Biochemist: An arginine on one of the target's strands offers a binder both a charged tip and a long stem to lean on. It belongs to a kinase from Luedemannella helvata, and we start from a 75-residue minibinder.

The target sequence: MTAELLKLDDRFVLYQRLKVGAGRSAGYRLVSPERFRELEEAGEILYRNERYGNVYGIDRQTLDALTVAGCIPVVHIGQAAGLAAMDGFPARWLRVLLWCERVTTERRSAARGDGDTAMRLAVWEETKQDLDLHPDILFDVKIQTDQVAAIDAAQTIHHAAAGATSGDFKFGTKG

The starting binder: NDEGILTDPDEAREFVAYLLAELKRVAEGGPLSPEVRKLMAEFILDLMAAFDAGKINKKKFREALEKIKEARRRQ

Modelled complex:
């Protein structure tokens, strides 16, 4: 879905989260623990979370710079707390829920051949529980990805974003 | 390394702040063409990746900034 959205409108740019550690990690910006602490102390970390023994962060500076350049940052967020933290950044966010059934997640994980189906299902369960605990979250767009082709989902998001002043969206799995 | 790669964290932070302020000034002149926006987005992502890694090449990014300014003037 994200790749299709970026093809539809080149204003959309995938925001890459910070990851504390060494070496290159696909889709993340690696930082040293010391560097991350410096950013936190400077007030540059909008949201911090920990998962799978790793620390992740969303920084204000990169989001601000992309916005100044006329881009629409796409931020993938898997926790309700992260979505709430985005209100601390002065932008009008388009909140998008992407969800599928548990059985679909299982099939998609198996089709990838990654050998991590149990972990992905645990993440699905955690996300469902998180959403159930936060019924106050209002999504602007909800898309059931097991019923909608990726291009059609991207077109829906693109249309919703064109109707808003500026935006960003959340990406998650429905329980 | 003194071949234009910043090794001092404070110096790198100041350089990033300078470059981002320059991009902001470029953007303040009105709507950006798709070409200029793409150049700016690529610049930002490359700069932040280099900053995170502690490997900012000053010459590379000064030259990239000048190309963005030139593209902006031509639009």
């Amino acid at each position: 879905m994200t790749a299709e959205l970026l093809k539809l409108d080149d204003r959309f740019v995938l925001y890459q989260r910070l990851k504390v550690g060494a070496g290159r990690s696909a889709g993340y910006r690696l930082v040293s623990p010391e560097r991350f602490r410096e950013l936190e102390e400077a007030g540059e970390i909008l949201y911090r979370n920990e998962r799978y023994g790793n620390v992740y962060g969303i920084d204000r500076q990169t989001l601000d710079a992309l916005t100044v350049a006329g881009c629409i940052p796409v931020v993938h967020i898997g926790q309700a707390a992260g979505l709430a933290a985005m209100d601390g950044f002065p932008a009008r966010w388009l909140r998008v829920l992407l969800w599928c059934e548990r059985v679909t997640t299982e099939r998609r994980s198996a089709a990838r051949g990654d050998g991590d189906t149990a972990m992905r299902l645990a993440v699905w369960e955690e996300t469902k529980q998180d959403l159930d605990l936060h019924p106050d979250i209002l999504f602007d767009v909800k898309i059931q990805t097991d019923q909608v082709a990726a291009i059609d989902a991207a077109q829906t998001i693109h249309h919703a974003a064109a109707g808003a002043t500026s935006g960003d969206f959340k990406f998650g799995t429905k329980g | 390394n003194d071949e234009g790669i910043l090794t001092d964290p404070d110096e790198a932070r100041e350089f990033v702040a300078y470059l981002l302020a320059e991009l902001k000034r470029v953007a303040e002149g009105g709507p950006l063409s798709p070409e200029v926006r793409k150049l700016m987005a690529e610049f930002i992502l490359d700069l932040m990746a280099a900053f995170d890694a502690g490997k900012i090449n000053k010459k590379k990014f000064r030259e990239a900034l000048e190309k963005i300014k030139e593209a902006r003037r031509r639009q």

Structural biologist: That arginine is the target's R29, and the binder's second helix lies beside it. None of these binders has been made or assayed, so every structure and binding effect is a prediction.

Biochemist: What does A41R do in that second helix?

Structural biologist: Predicted affinity falls. Alanine only grazes the target's L66 and C71, while arginine rests against V13 and C71. Contacts appear elsewhere, but the binder's first helix loses its hold on the target's V68, suggesting that the long side chain shifts the binder.

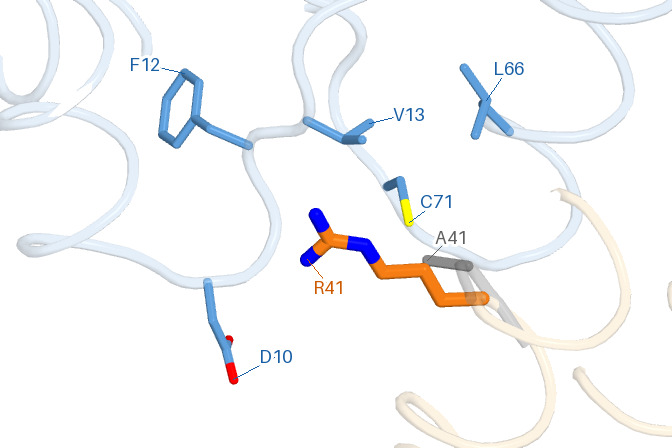
A41R near target D10, F12, V13, L66 and C71, with the old side chain gray, the new one orange and target residues blue. Each close-up shows one of several predicted models, with close polar atoms joined by dashes; the description keeps to bonds found in a majority of the models.

Biochemist: And M40F+F51Q, on the same helix?

Structural biologist: Predicted binding is greatly reduced. F40 meets the target's A69 as methionine does, but Q51 only brushes R35, which phenylalanine lies against. Losing the ring may matter, though the two changes cannot be separated.

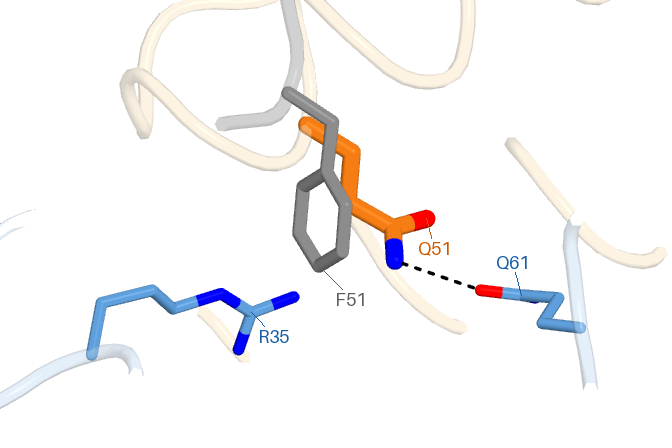
F51Q beside target R35 and Q61.

Biochemist: How about L20V+D52L, one change in each helix?

Structural biologist: Predicted affinity falls sharply, and the mutant cannot be placed reliably. In the parent sequence, L20 sits against the target's Q61 and A65, and D52 forms a salt bridge with R29. Valine is shorter and leucine uncharged, so either could contribute.

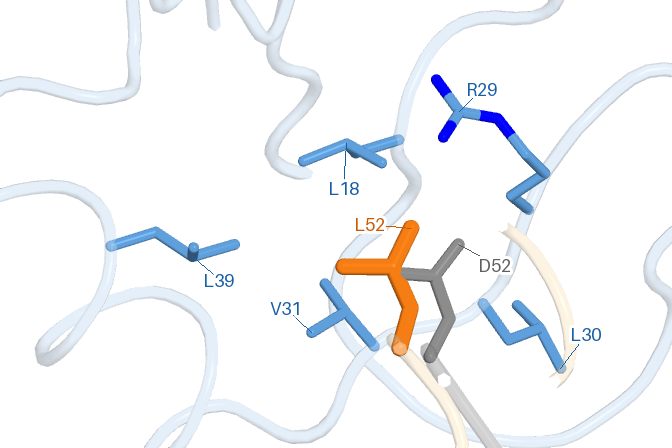
D52L among target L18, R29, L30, V31 and L39.

Biochemist: What happens with K24I, in the first helix?

Structural biologist: It is predicted to destabilize the complex severely, leaving the pose uncertain. Lysine lies against the target's V68. Isoleucine might seem a natural partner for valine, but perhaps the contact needs lysine's long, flexible stem.

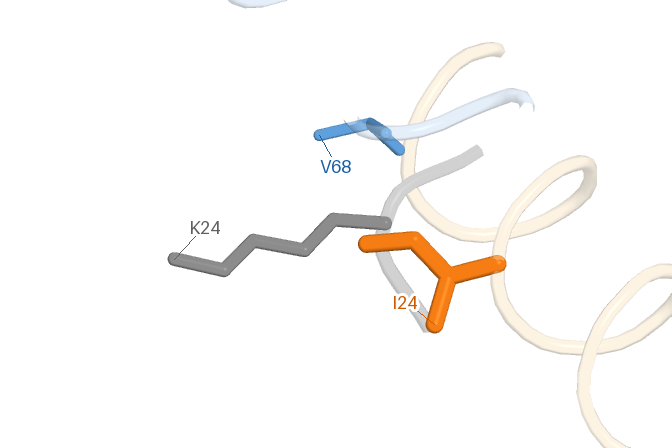
K24I next to target V68.

Biochemist: And K24I+D52Y together?

Structural biologist: Predicted binding is again far weaker, with no dependable pose. Tyrosine removes the charge that pairs with the target's R29, but K24I does comparable harm alone, so we learn little about position 52.

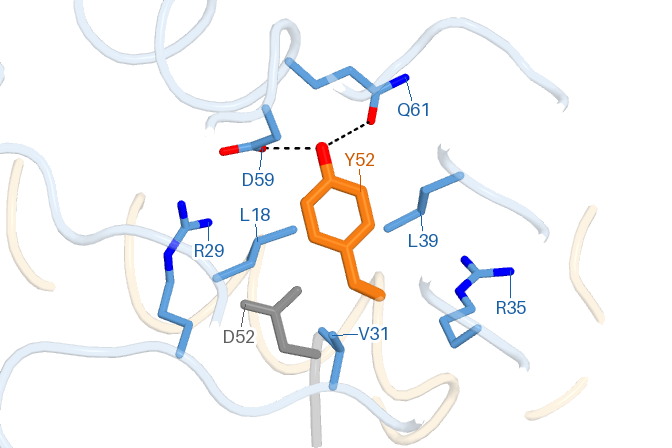
D52Y with target L18, R29, V31, R35, L39, D59 and Q61.

Biochemist: What about R37E+I44L, in the second helix?

Structural biologist: Predicted affinity drops steeply, and the binding mode is unclear. R37 forms a salt bridge with the target's D10 and lies along R11, G70 and C71, while the binder's I44 covers A65 and L66. Glutamate facing aspartate should repel, although leucine's different branching may also cost something.

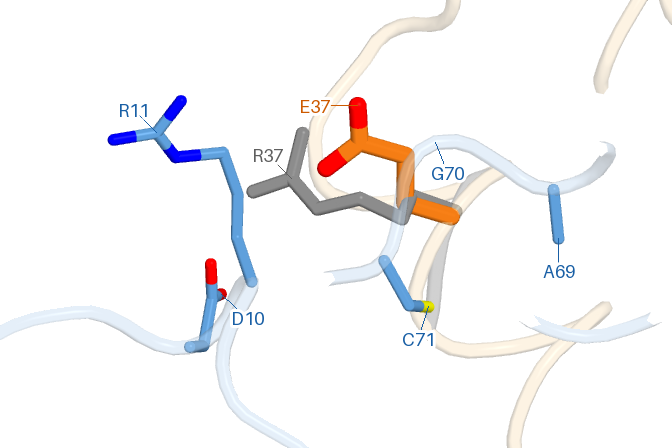
R37E, laid onto the parent sequence's pose, near target D10, R11, A69, G70 and C71.

Biochemist: What does F51V do by itself?

Structural biologist: It greatly reduces predicted binding, and no trustworthy pose emerges. Valine probably cannot replace the broad face that phenylalanine presents to the target's R35.

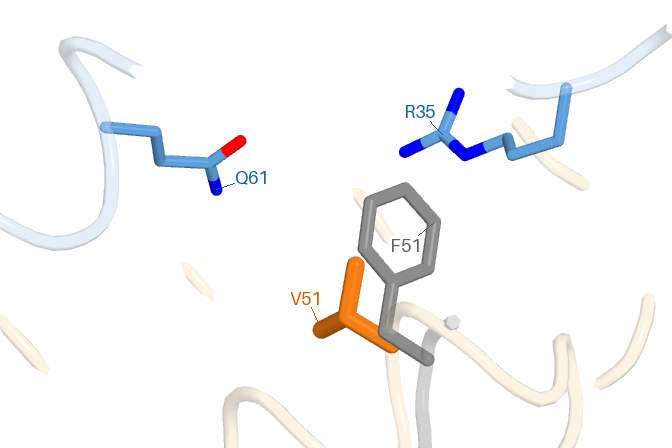
F51V beside target R35 and Q61.

Biochemist: And L45M, midway along that helix?

Structural biologist: Predicted affinity falls a long way. Leucine just reaches the target's V13 and L66, whereas methionine keeps no consistent contact. So small a loss does not readily explain so large an effect.

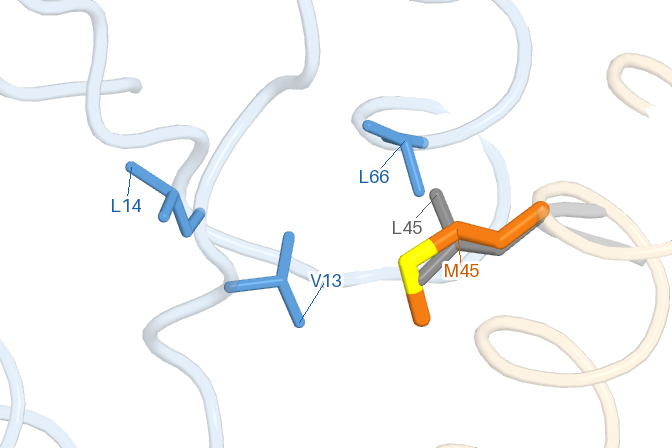
L45M near target V13, L14 and L66.

Biochemist: How does L20F+F51I fare?

Structural biologist: The pair is predicted to destabilize the complex strongly, and its placement is doubtful. It adds a ring by the target's Q61 and A65 and removes one by R35. The latter resembles F51V, but neither change is isolated here.

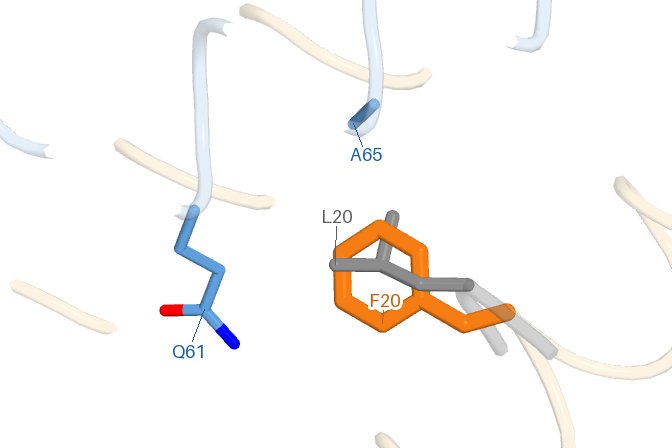
L20F facing target Q61 and A65.

Biochemist: What about the binder's I44M?

Structural biologist: Predicted binding is much reduced, without a convincing pose. Isoleucine's compact, branched shape may fit the target's helix at A65 and L66 in a way that flexible methionine cannot.

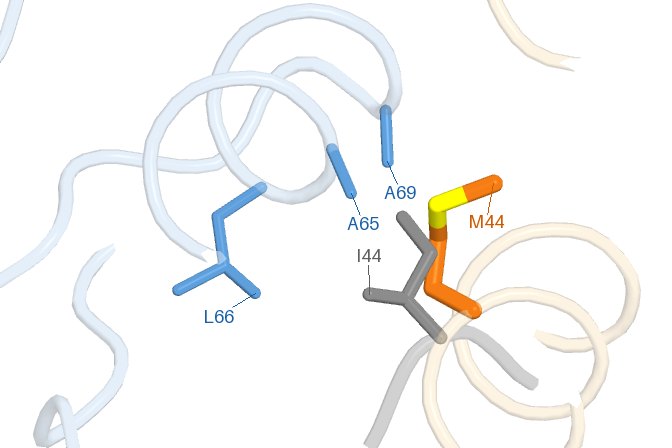
I44M against target A65, L66 and A69.

Biochemist: And A41V, a smaller substitution than arginine?

Structural biologist: Predicted affinity falls. Valine only skims the target's C71. The binder's R37 gains a hydrogen bond to the backbone of target G70, but its L20, A27 and L32 lose contacts with Q61, V68 and A69, respectively. As with arginine, extra bulk seems to unseat the binder.

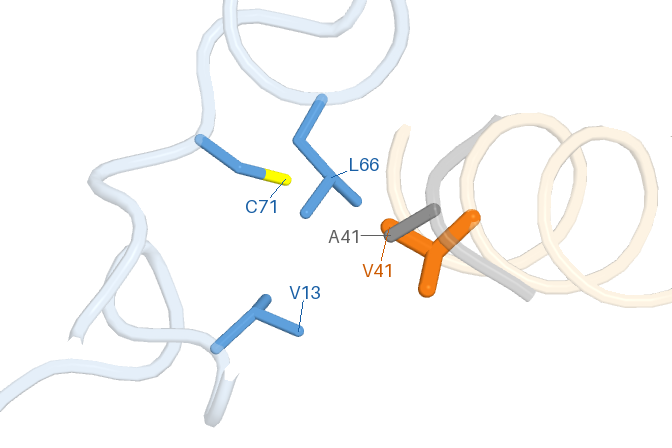
A41V near target V13, L66 and C71.

Biochemist: What does L20Y do in the first helix?

Structural biologist: Predicted binding suffers heavily. Tyrosine still meets the target's Q61 and A65, but the binder's A27 leaves V68 and its R37 leaves C71. The ring may prop the surfaces apart.

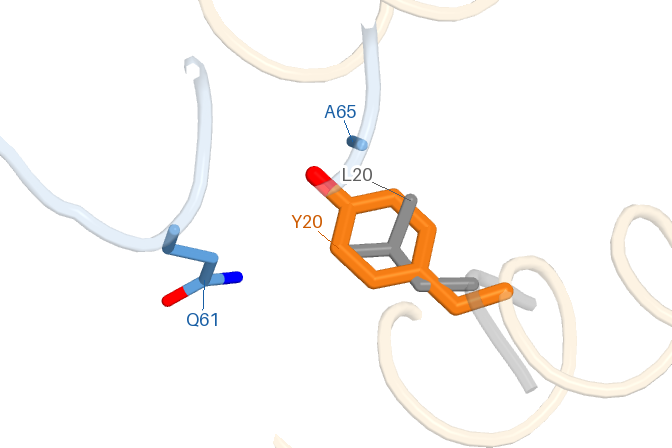
L20Y facing target Q61 and A65.

Biochemist: And L32P, in the loop between the binder's helices?

Structural biologist: Predicted affinity rises, and this mutant becomes the parent sequence. The contacts don't explain it, since proline only grazes the target's A69, where leucine sits snugly. Proline restricts the backbone, so it may steady the loop.

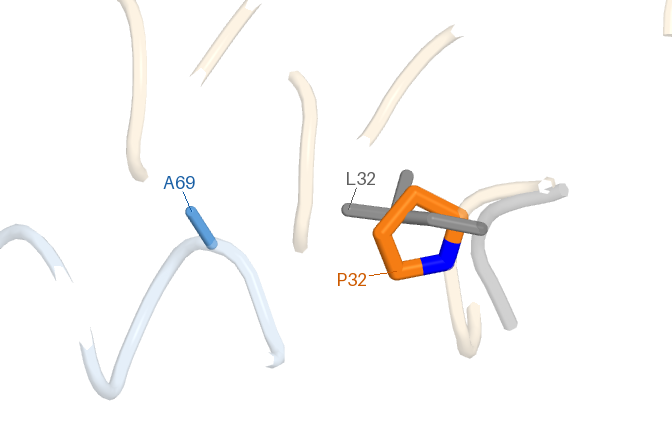
L32P next to target A69.

Biochemist: What happens with L45W on that background?

Structural biologist: It is predicted to stabilize the complex, so it joins L32P in the parent sequence. Where leucine hardly reaches the target, tryptophan spreads across Y15, Q16, T62 and L66. Its broad, rigid rings seem to fill space that both leucine and methionine leave open.

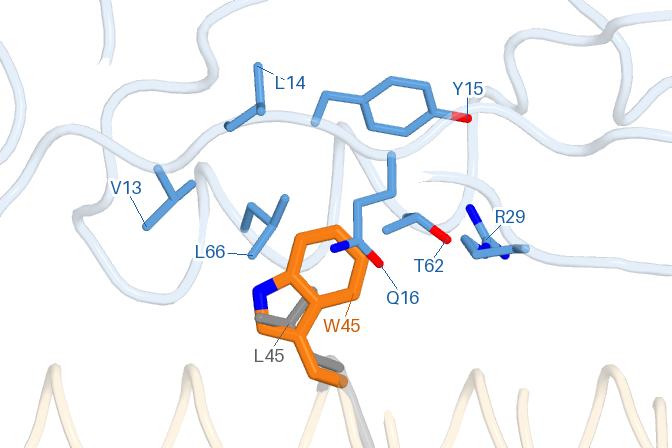
L45W among target V13, L14, Y15, Q16, R29, T62 and L66.

Biochemist: How about R37K, which keeps the charge?

Structural biologist: Predicted affinity plunges, and the pose becomes unreliable. Positive charge alone appears insufficient. Arginine's longer reach and flat guanidinium group may be what lets it pair with the target's D10 while lying along R11, G70 and C71.

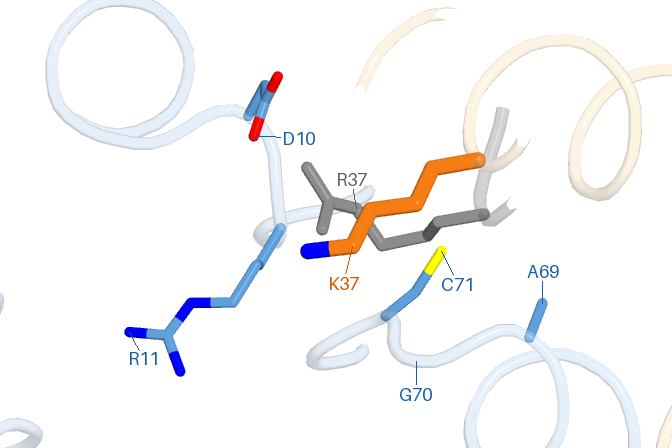
R37K near target D10, R11, A69, G70 and C71.

Biochemist: And L20Y, now alongside P32 and W45?

Structural biologist: Predicted binding is greatly reduced here too. Tyrosine keeps leucine's contacts with the target's Q61 and A65, and the binder's K24 even gains a salt bridge to D64. Those contacts don't account for the loss, but two backgrounds now suggest that the ring fits poorly.

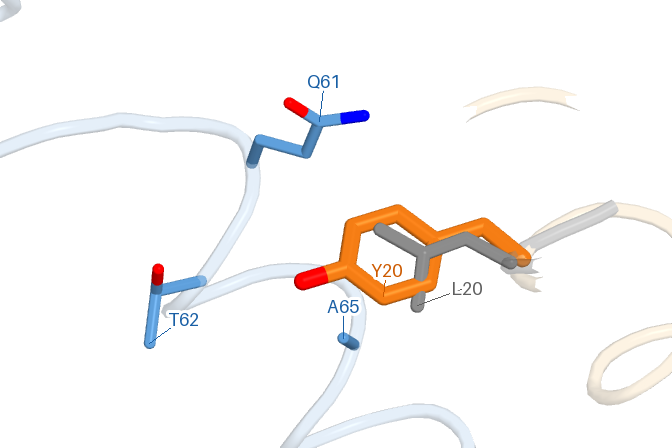
L20Y beside target Q61, T62 and A65.

Biochemist: What does F51Y+D52A do?

Structural biologist: Predicted binding is improved, and both changes enter the parent sequence. Like phenylalanine in the preceding parent, tyrosine touches the target's L39 and makes a backbone hydrogen bond with R35. It gives up packing against R35 but reaches the target's E44, where its hydroxyl can supply the new hydrogen bond.

A52 keeps contact with the target's V31 and loses the salt bridge to R29, which now rests against the binder's W45 and A49. That bridge is evidently dispensable in this setting, though neither change can take the credit alone.

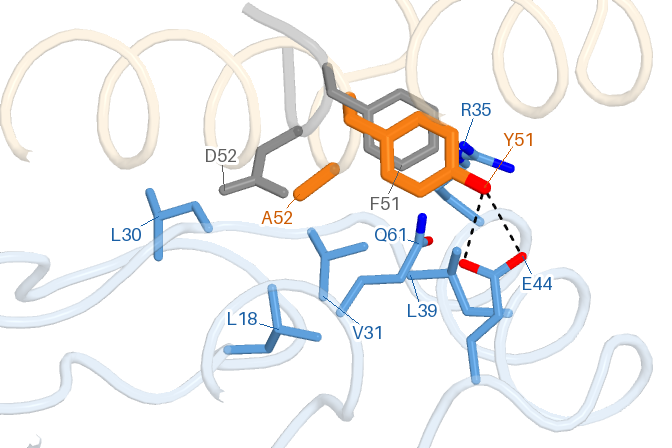
F51Y+D52A among target L18, L30, V31, R35, L39, E44 and Q61.

Biochemist: And A49S, a turn earlier in the helix?

Structural biologist: Predicted binding is essentially unchanged, so the parent sequence keeps alanine. Serine leans on the target's R29 just as alanine does, and its hydroxyl appears to add nothing.

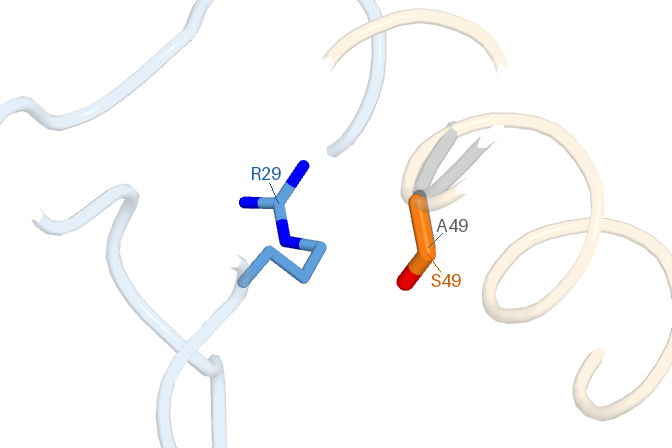
A49S next to target R29.

Biochemist: Which design comes out best overall?

Structural biologist: The one carrying L32P+L45W+F51Y+D52A. Its predicted affinity is far above that of the starting binder, and its interface is modelled with confidence.

Its sequence: NDEGILTDPDEAREFVAYLLAELKRVAEGGPPSPEVRKLMAEFIWDLMAAYAAGKINKKKFREALEKIKEARRRQ

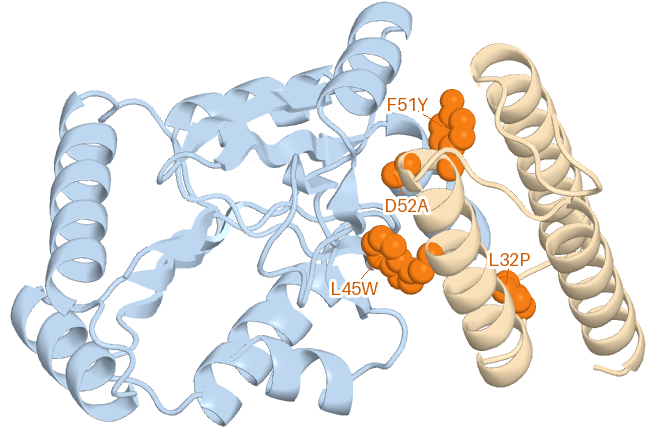
The whole final complex, with the target pale blue, the binder pale orange and the side chains that differ from the start as orange spheres.

Biochemist: So what does this target want from a binder?

Structural biologist: The predictions favor a second helix with arginine at 37 for the target's D10, isoleucine at 44 over A65 and L66, and tryptophan at 45 spanning Y15, Q16, R29, T62 and L66. They favor an aromatic ring at 51, with tyrosine reaching the target's E44 when paired with alanine at 52, and alanine or serine at 49 beside R29. The binder's M40 and M48 cover the target's A69 and T62, though neither is varied alone.

On the first helix, they favor keeping L20 against the target's A65, and K24 and A27 against V68, with proline at 32 in the following loop. They argue against enlarging A41, putting tyrosine at 20 or isoleucine at 24, and removing the ring at 51. Even mild-looking changes such as R37K, I44M and L45M carry large predicted costs, so side-chain shape appears to matter here as much as charge or hydrophobicity.